Side-chain changes in a nanobody designed against a DUF2577 family protein

The target was a DUF2577 family protein from Eubacteriales, possibly a single domain of it.

Target sequence: MNFLDIIKSSILHTISSIKFVETYIGEVIEEEFLKIKLDEKLFITEDEIIKTSSFNEPIKKGTKLFMIRESGGQRFFIIDTIVDN

Starting nanobody, numbered sequentially along the chain: QVQLQESGGGLVQAGGSLRLSCAASERIDSPAAMGWFRQGPGKEREFAAAIIMLIDKTYYADSVKGRFTISRDNDKNTVYLQMNSLKPDDTAVYYCAAAEFIELSGVYELESYDYWGQGTQVTVSS

Predicted starting complex, target first:
């Protein structure tokens, strides 16, 4: 085991103890029972979604949402809608 | 299309460990989710563990939580199930499964997975 391997291992241990915030652009694909596409292959529903009390935008099919998740977390927070010009 | 092949099963004494591997014909990140299900003698196939590729989130059945660890090798088309502290009740055929598309609320459901391996036998003796 060389010096670089020891440093890499220490960095990985330190990083694994730190919580990161990950960002996502989601698209609403169902309105009544809210369903959001995070990727071409990954979908979430209301069980995984948290809205802020100040978020009162209408959620229509096709709406783009700026969302965040803490690394390792189970819940996605809606921050705001994304407006297309 | 994803083709799945399990390996690493066998006979092990209670308290022992095994590591199962599942090789995919496509890159691991091509399926939305990969997981492990198991079927014990006279029982229905049940969820054991899964990983969601895009968000690197792992899920476990309560019966294996803390003892089993699902992981993947970024340099290989392989997903692993590390099984520690094995019990006779863990005796089952273990199936690798993959979902092309996944809804997170359905990660535990057999019906969410499109592709299945042939299975590998794990037998845990007293």

All structures and effects described here were computed from models of the binding interface, not measured.

The first mutant changed the nanobody's Ile55 to Tyr and Phe101 to Gln, and was predicted to leave binding about the same. In CDR2, Tyr55 traded contact with target Tyr24 and a backbone hydrogen bond to target Arg69 for packing against target Leu42, Arg69 and Phe76. In CDR3, Gln101 kept target Lys41 and Phe43 but lost Glu40. The starting sequence remained the working design.

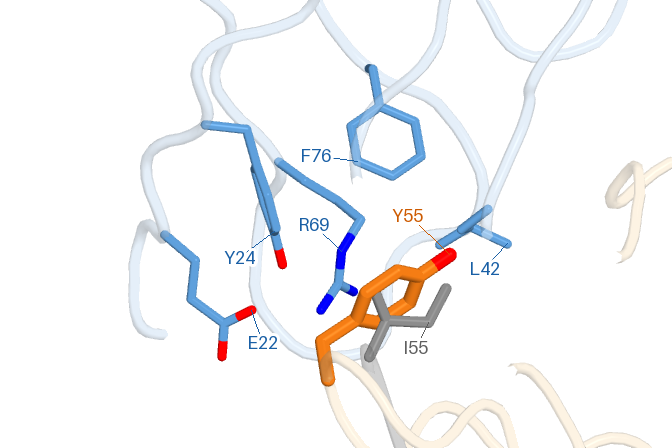
Ile55 to Tyr near target Tyr24, Leu42, Arg69 and Phe76, with the old side chain gray, the new one orange and target residues blue. Only one of the repeated predictions is pictured each time, with dashes for its possible hydrogen bonds; the text follows the consensus of the predictions, so the two can differ.

Changing Ile55 to Trp and Ile102 to Ser was predicted to diminish binding. No reliable pose emerged to explain why. Ile102 had paired its backbone with those of target Lys41 and Phe43, and serine, which favors an extended strand less, may have loosened that pairing.

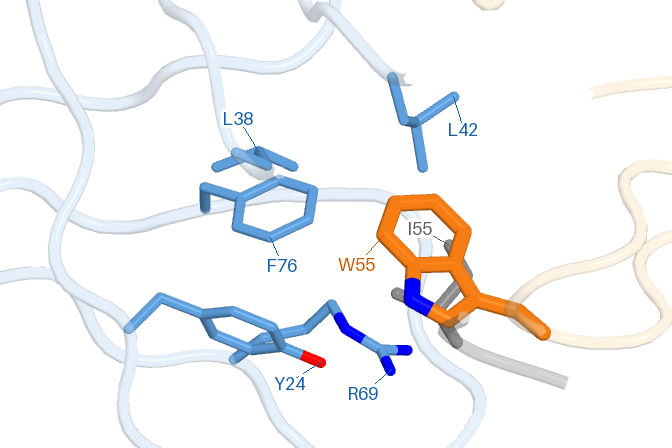
Ile55 to Trp beside target Tyr24, Leu42 and Phe76.

Lys57 to Leu with Glu100 to Asp was predicted to boost binding, and became the working design. Leu57 packed against target Gly72 and Gln74, giving up the lysine's hydrogen bond to the Gly72 backbone, while position 100 still only grazed target Lys41. Elsewhere, the nanobody's Asp29 gained a salt bridge to that lysine and Tyr59 reached target Gln74, although Leu54 lost target Leu42. An uncharged side chain may have sat more comfortably against the target loop.

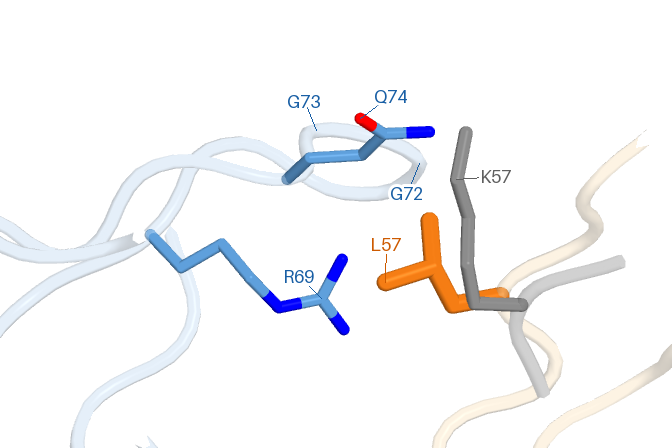
Lys57 to Leu beside target Gly72, Gly73 and Gln74.

A mutant combining Ile55 to Pro, Leu57 to Thr and Leu104 to Tyr was predicted to diminish binding sharply. It could not be placed with confidence. Leu104 had nestled among target Leu42, Ile44, Glu48 and Phe76, where a larger, polar-tipped ring may have fitted poorly, though proline could also have distorted CDR2.

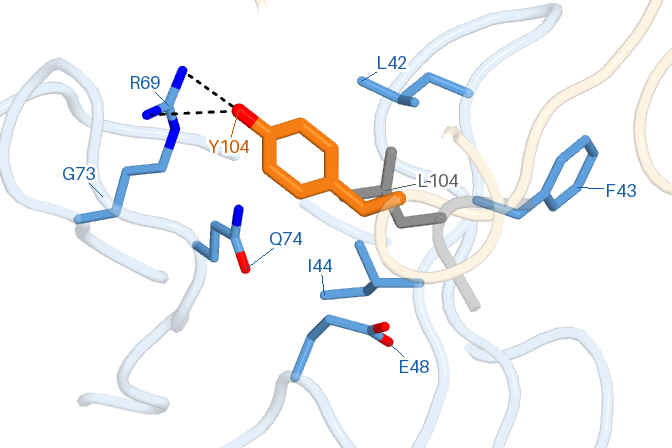
Leu104 to Tyr among target Leu42, Phe43, Ile44 and Glu48.

Leu57 to Phe, Tyr59 to Arg and Leu104 to Ile were together predicted to diminish binding. Ile104 preserved the leucine's contacts, but Phe57 lost target Gly72, Arg59 no longer held target Gln74, and the nanobody's Glu103 came away from target Phe43. The sparser interface probably contributed.

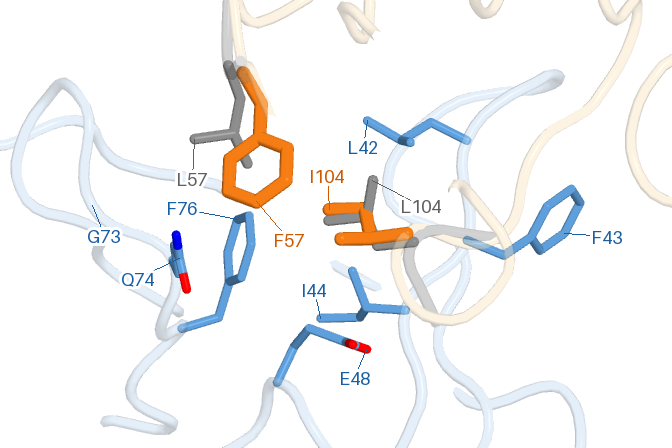
Leu104 to Ile and Leu57 to Phe near target Leu42, Ile44, Gln74 and Phe76.

Pairing Glu103 to Lys with Leu104 to Ile was predicted to diminish binding greatly, and left no dependable pose. Glu103 had formed a salt bridge with target Lys35, so the reversed charge plausibly replaced attraction with repulsion.

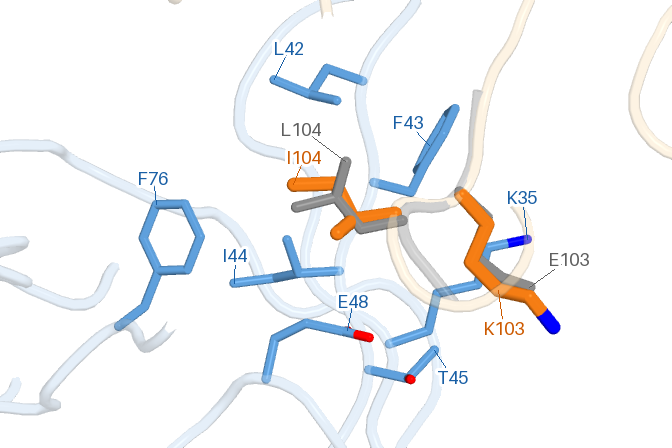
Leu104 to Ile and Glu103 to Lys near target Lys35, Phe43 and Ile44.

With Asp29 changed to Ser and Glu103 to Asp, the prediction was again for diminished binding. In CDR1, Ser29 replaced the salt bridge to target Lys41 with a backbone hydrogen bond. The shorter Asp103 still paired with target Lys35, but lost target Thr45 and lay close to the like charge of target Glu48, a possible source of repulsion.

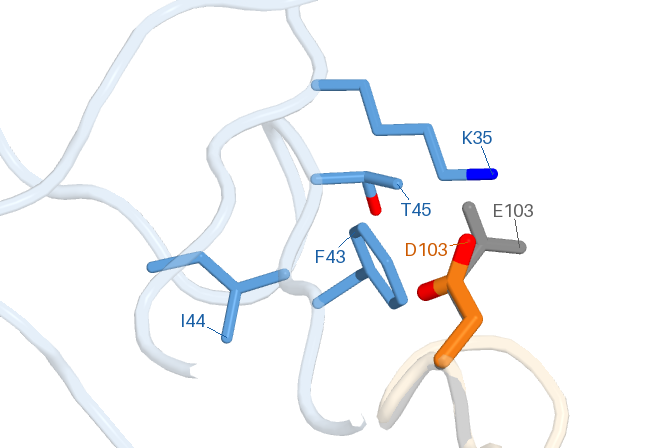
Glu103 to Asp beside target Lys35, Phe43 and Thr45.

The next mutant, Ala32 to Arg with Ile55 to Leu and Leu57 to Phe, was predicted to diminish binding. Arg32 added a salt bridge to target Asp39, and both Leu55 and Phe57 reached target Phe76. However, the nanobody's Ser30, Leu54 and Phe101 lost contacts with target Lys41, Asp39 and Glu40, respectively. The added bulk may have pushed these neighbors off the target loop.

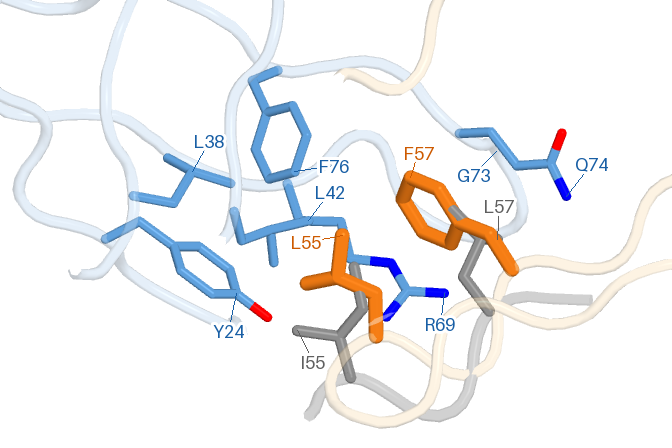
Ile55 to Leu and Leu57 to Phe near target Tyr24, Leu42, Gln74 and Phe76.

Asp29 to Asn, Ser30 to Leu and Asp100 to Glu were predicted to have little effect on binding. Asn29 gave up the salt bridge to target Lys41, suggesting that it was dispensable, and Glu100 remained marginal. Leu30 kept the hydrogen bond to the same lysine, which used the nanobody's backbone and so needed no particular side chain. The working design was unchanged.

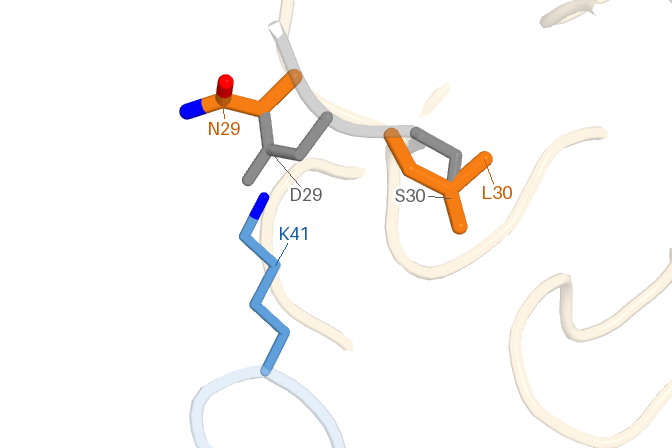
Ser30 to Leu and Asp29 to Asn beside target Lys41.

Changing Ala32 to Gly, Leu54 to Arg and Phe101 to Gln was predicted to boost binding, and all three were carried forward. Arg54 added a salt bridge to target Asp39 and a hydrogen bond to the target Leu38 backbone. Gln101 hydrogen-bonded to the backbone of target Glu40, where phenylalanine could only pack. Gly32 largely withdrew from target Lys41, whose salt bridge passed from the nanobody's Asp29 to Asp100. Polar partners seemed to suit this charged region, though no single change could be credited.

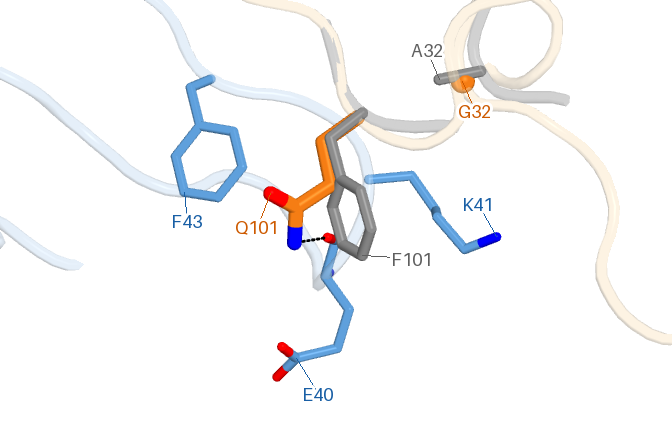
Phe101 to Gln and Ala32 to Gly beside target Glu40, Lys41 and Phe43.

Asp29 to Ser with Arg54 back to Leu left predicted binding essentially unaltered, and was not adopted. Leu54 packed against target Asp39 and Leu42, while Ser29 gained a backbone hydrogen bond to target Lys41. Either these made up for the arginine's polar bonds, or those bonds had contributed little.

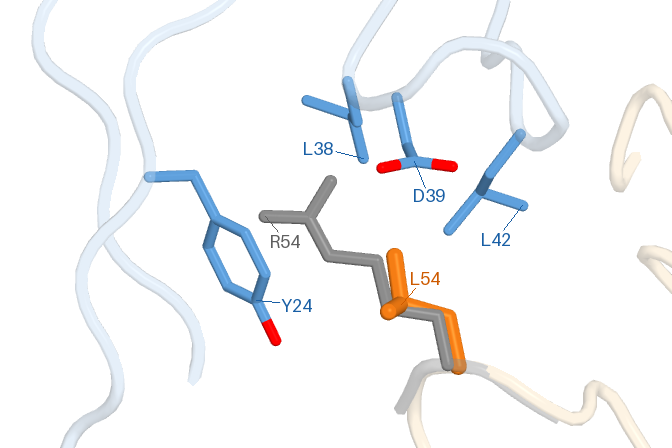
Arg54 to Leu near target Leu38, Asp39 and Leu42.

Pro31 to Leu and Tyr59 to Arg were likewise predicted to make little difference, and the working design stood. Leu31 lost the proline's faint contact with target Lys41. Arg59 this time packed against and hydrogen-bonded to target Gln74, but the nanobody's Arg54 lost its bond to target Leu38 and Leu104 shifted from target Leu42 toward Gln74. Gains and losses apparently balanced.

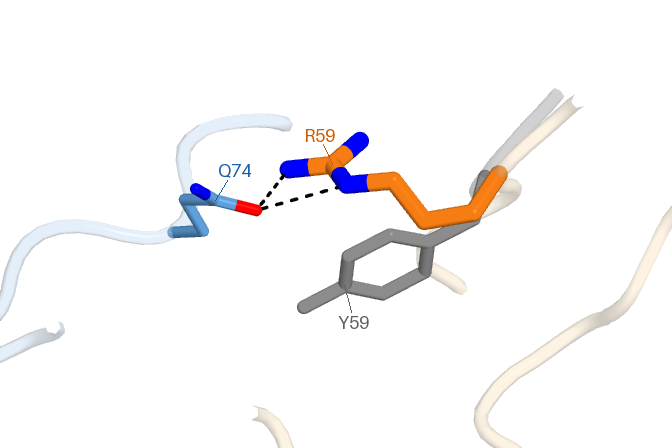
Tyr59 to Arg beside target Gln74.

A mutant carrying Ser30 to Asp, Ile52 to Val and Glu103 to Thr was predicted to boost binding, and became the working design. Asp30 kept the backbone bond to target Lys41, Val52 eased away from target Leu42, and Thr103 exchanged the salt bridge with target Lys35 for packing on target Phe43. The nanobody's Tyr59 gained a hydrogen bond to target Gln74. With several other contacts lost, the gain was not readily explained, although threonine's preference for strands may have steadied the neighboring backbone pairing.

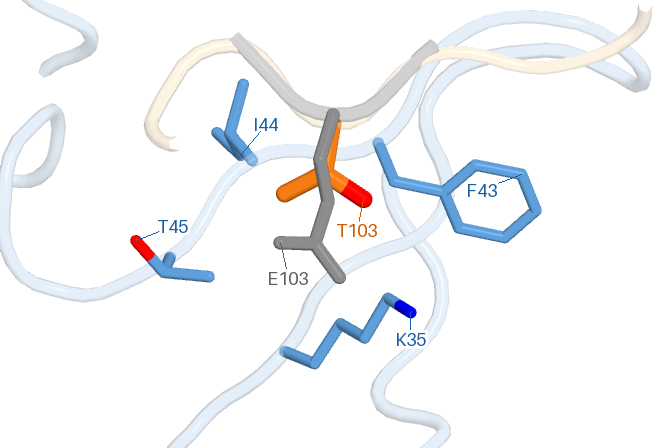
Glu103 to Thr beside target Lys35, Phe43 and Thr45.

Val52 to Phe, Thr103 to Tyr and Leu104 to Trp were predicted to diminish binding. Phe52 packed on target Leu42, Tyr103 hydrogen-bonded to target Lys35, and Trp104 extended to target Leu38, Arg69, Gly73 and Phe76. Yet the pose shifted, costing the nanobody's Arg54 its bridge to target Asp39 and Ile55 its contact with target Leu42. The rings apparently fitted only by displacing the nanobody.

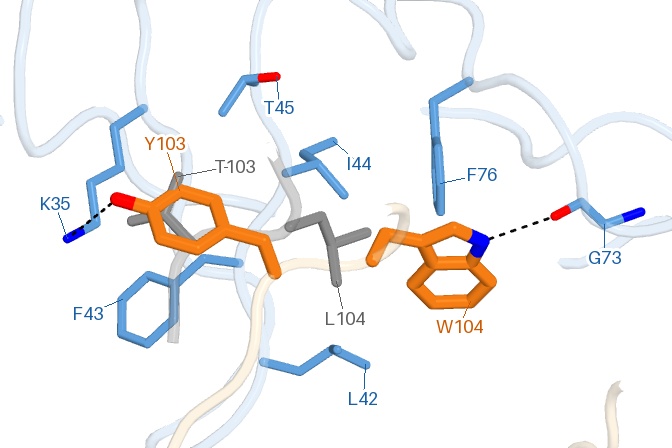
Leu104 to Trp and Thr103 to Tyr near target Lys35, Leu42, Ile44 and Phe76.

For Arg54 to Trp, Leu57 to Asn and Leu104 to Tyr, the prediction was greatly diminished binding. The pose was too uncertain to interpret. The changes removed the charge facing target Asp39 and both leucines, which had packed on target Gly73 and Gln74 and on target Leu42, Ile44 and Glu48, respectively.

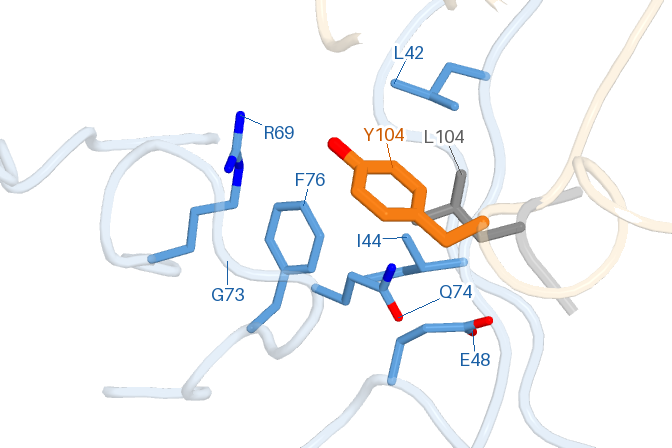
Leu104 to Tyr near target Leu42, Ile44, Glu48 and Phe76.

Gly32 to Leu, Leu104 to Arg and Ser105 to Leu were predicted to diminish binding severely, again without a credible pose. Arginine would have brought charge to a largely nonpolar patch. Ser105 had hydrogen-bonded to target Thr45, which a leucine side chain cannot do.

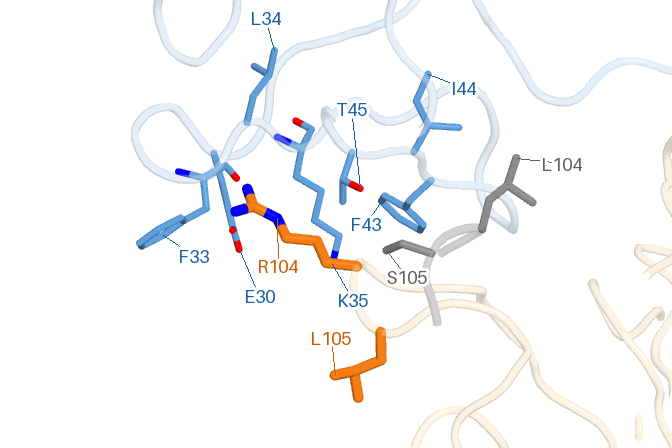
Leu104 to Arg and Ser105 to Leu, laid onto the earlier design's pose, near target Lys35, Phe43, Ile44 and Thr45.

Combining Ile102 to Leu, Thr103 to Ser and Ser105 to Val was predicted to diminish binding markedly. Leu102 kept the backbone pairing, but Ser103 scarcely reached target Phe43, and Val105 lost the serine's hydrogen bonds to target Thr45 and Glu48 and its packing on Asp47. The nanobody's Gln101 and Tyr59 also lost hydrogen bonds. Much of the polar anchoring had gone, which probably contributed.

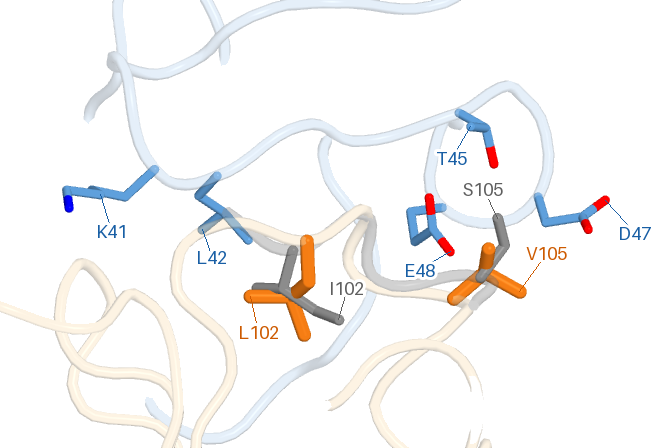
Ile102 to Leu and Ser105 to Val near target Leu42, Thr45, Asp47 and Glu48.

The best design overall was the working design completed by Asp30, Val52 and Thr103, which also carried Gly32, Arg54, Leu57, Asp100 and Gln101. It was predicted to bind far better than the starting nanobody, with moderate confidence in its interface.

Final sequence: QVQLQESGGGLVQAGGSLRLSCAASERIDDPGAMGWFRQGPGKEREFAAAIVMRIDLTYYADSVKGRFTISRDNDKNTVYLQMNSLKPDDTAVYYCAAADQITLSGVYELESYDYWGQGTQVTVSS

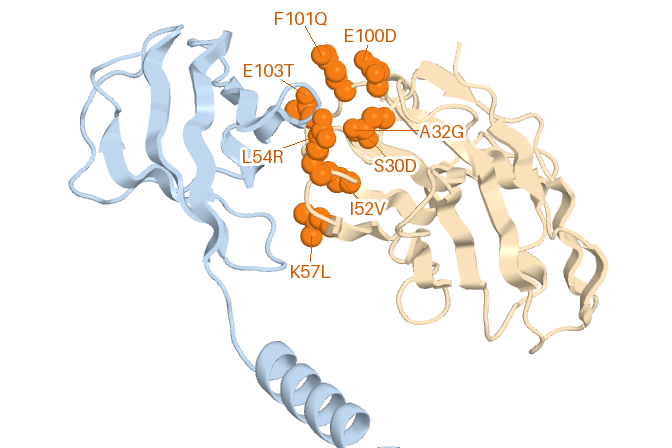
The final complex, with the target pale blue, the nanobody pale orange and side chains that differ from the start as orange spheres.

The predictions favored a binder whose CDR3 paired backbone to backbone with target Lys41 and Phe43, through Ile102 and Leu104. Leucine at 104 suited the patch around target Leu42 and Ile44, threonine at 103 lay well against target Phe43, and a small hydroxyl at 105 engaged target Thr45. Around this core, the preferred binder offered Asp100 to target Lys41, Gln101 to the target Glu40 backbone, and a compact nonpolar residue at 57 to the target loop at Gln74. Position 54 accepted arginine or leucine, and positions 29 to 31 were tolerant. Since changes always came in groups, these preferences remain inferences. The models argued against replacing Ile102, Leu104 or Ser105, placing positive charge at 103 opposite target Lys35, and adding bulk at 32 or large rings that gained contacts while displacing their neighbors.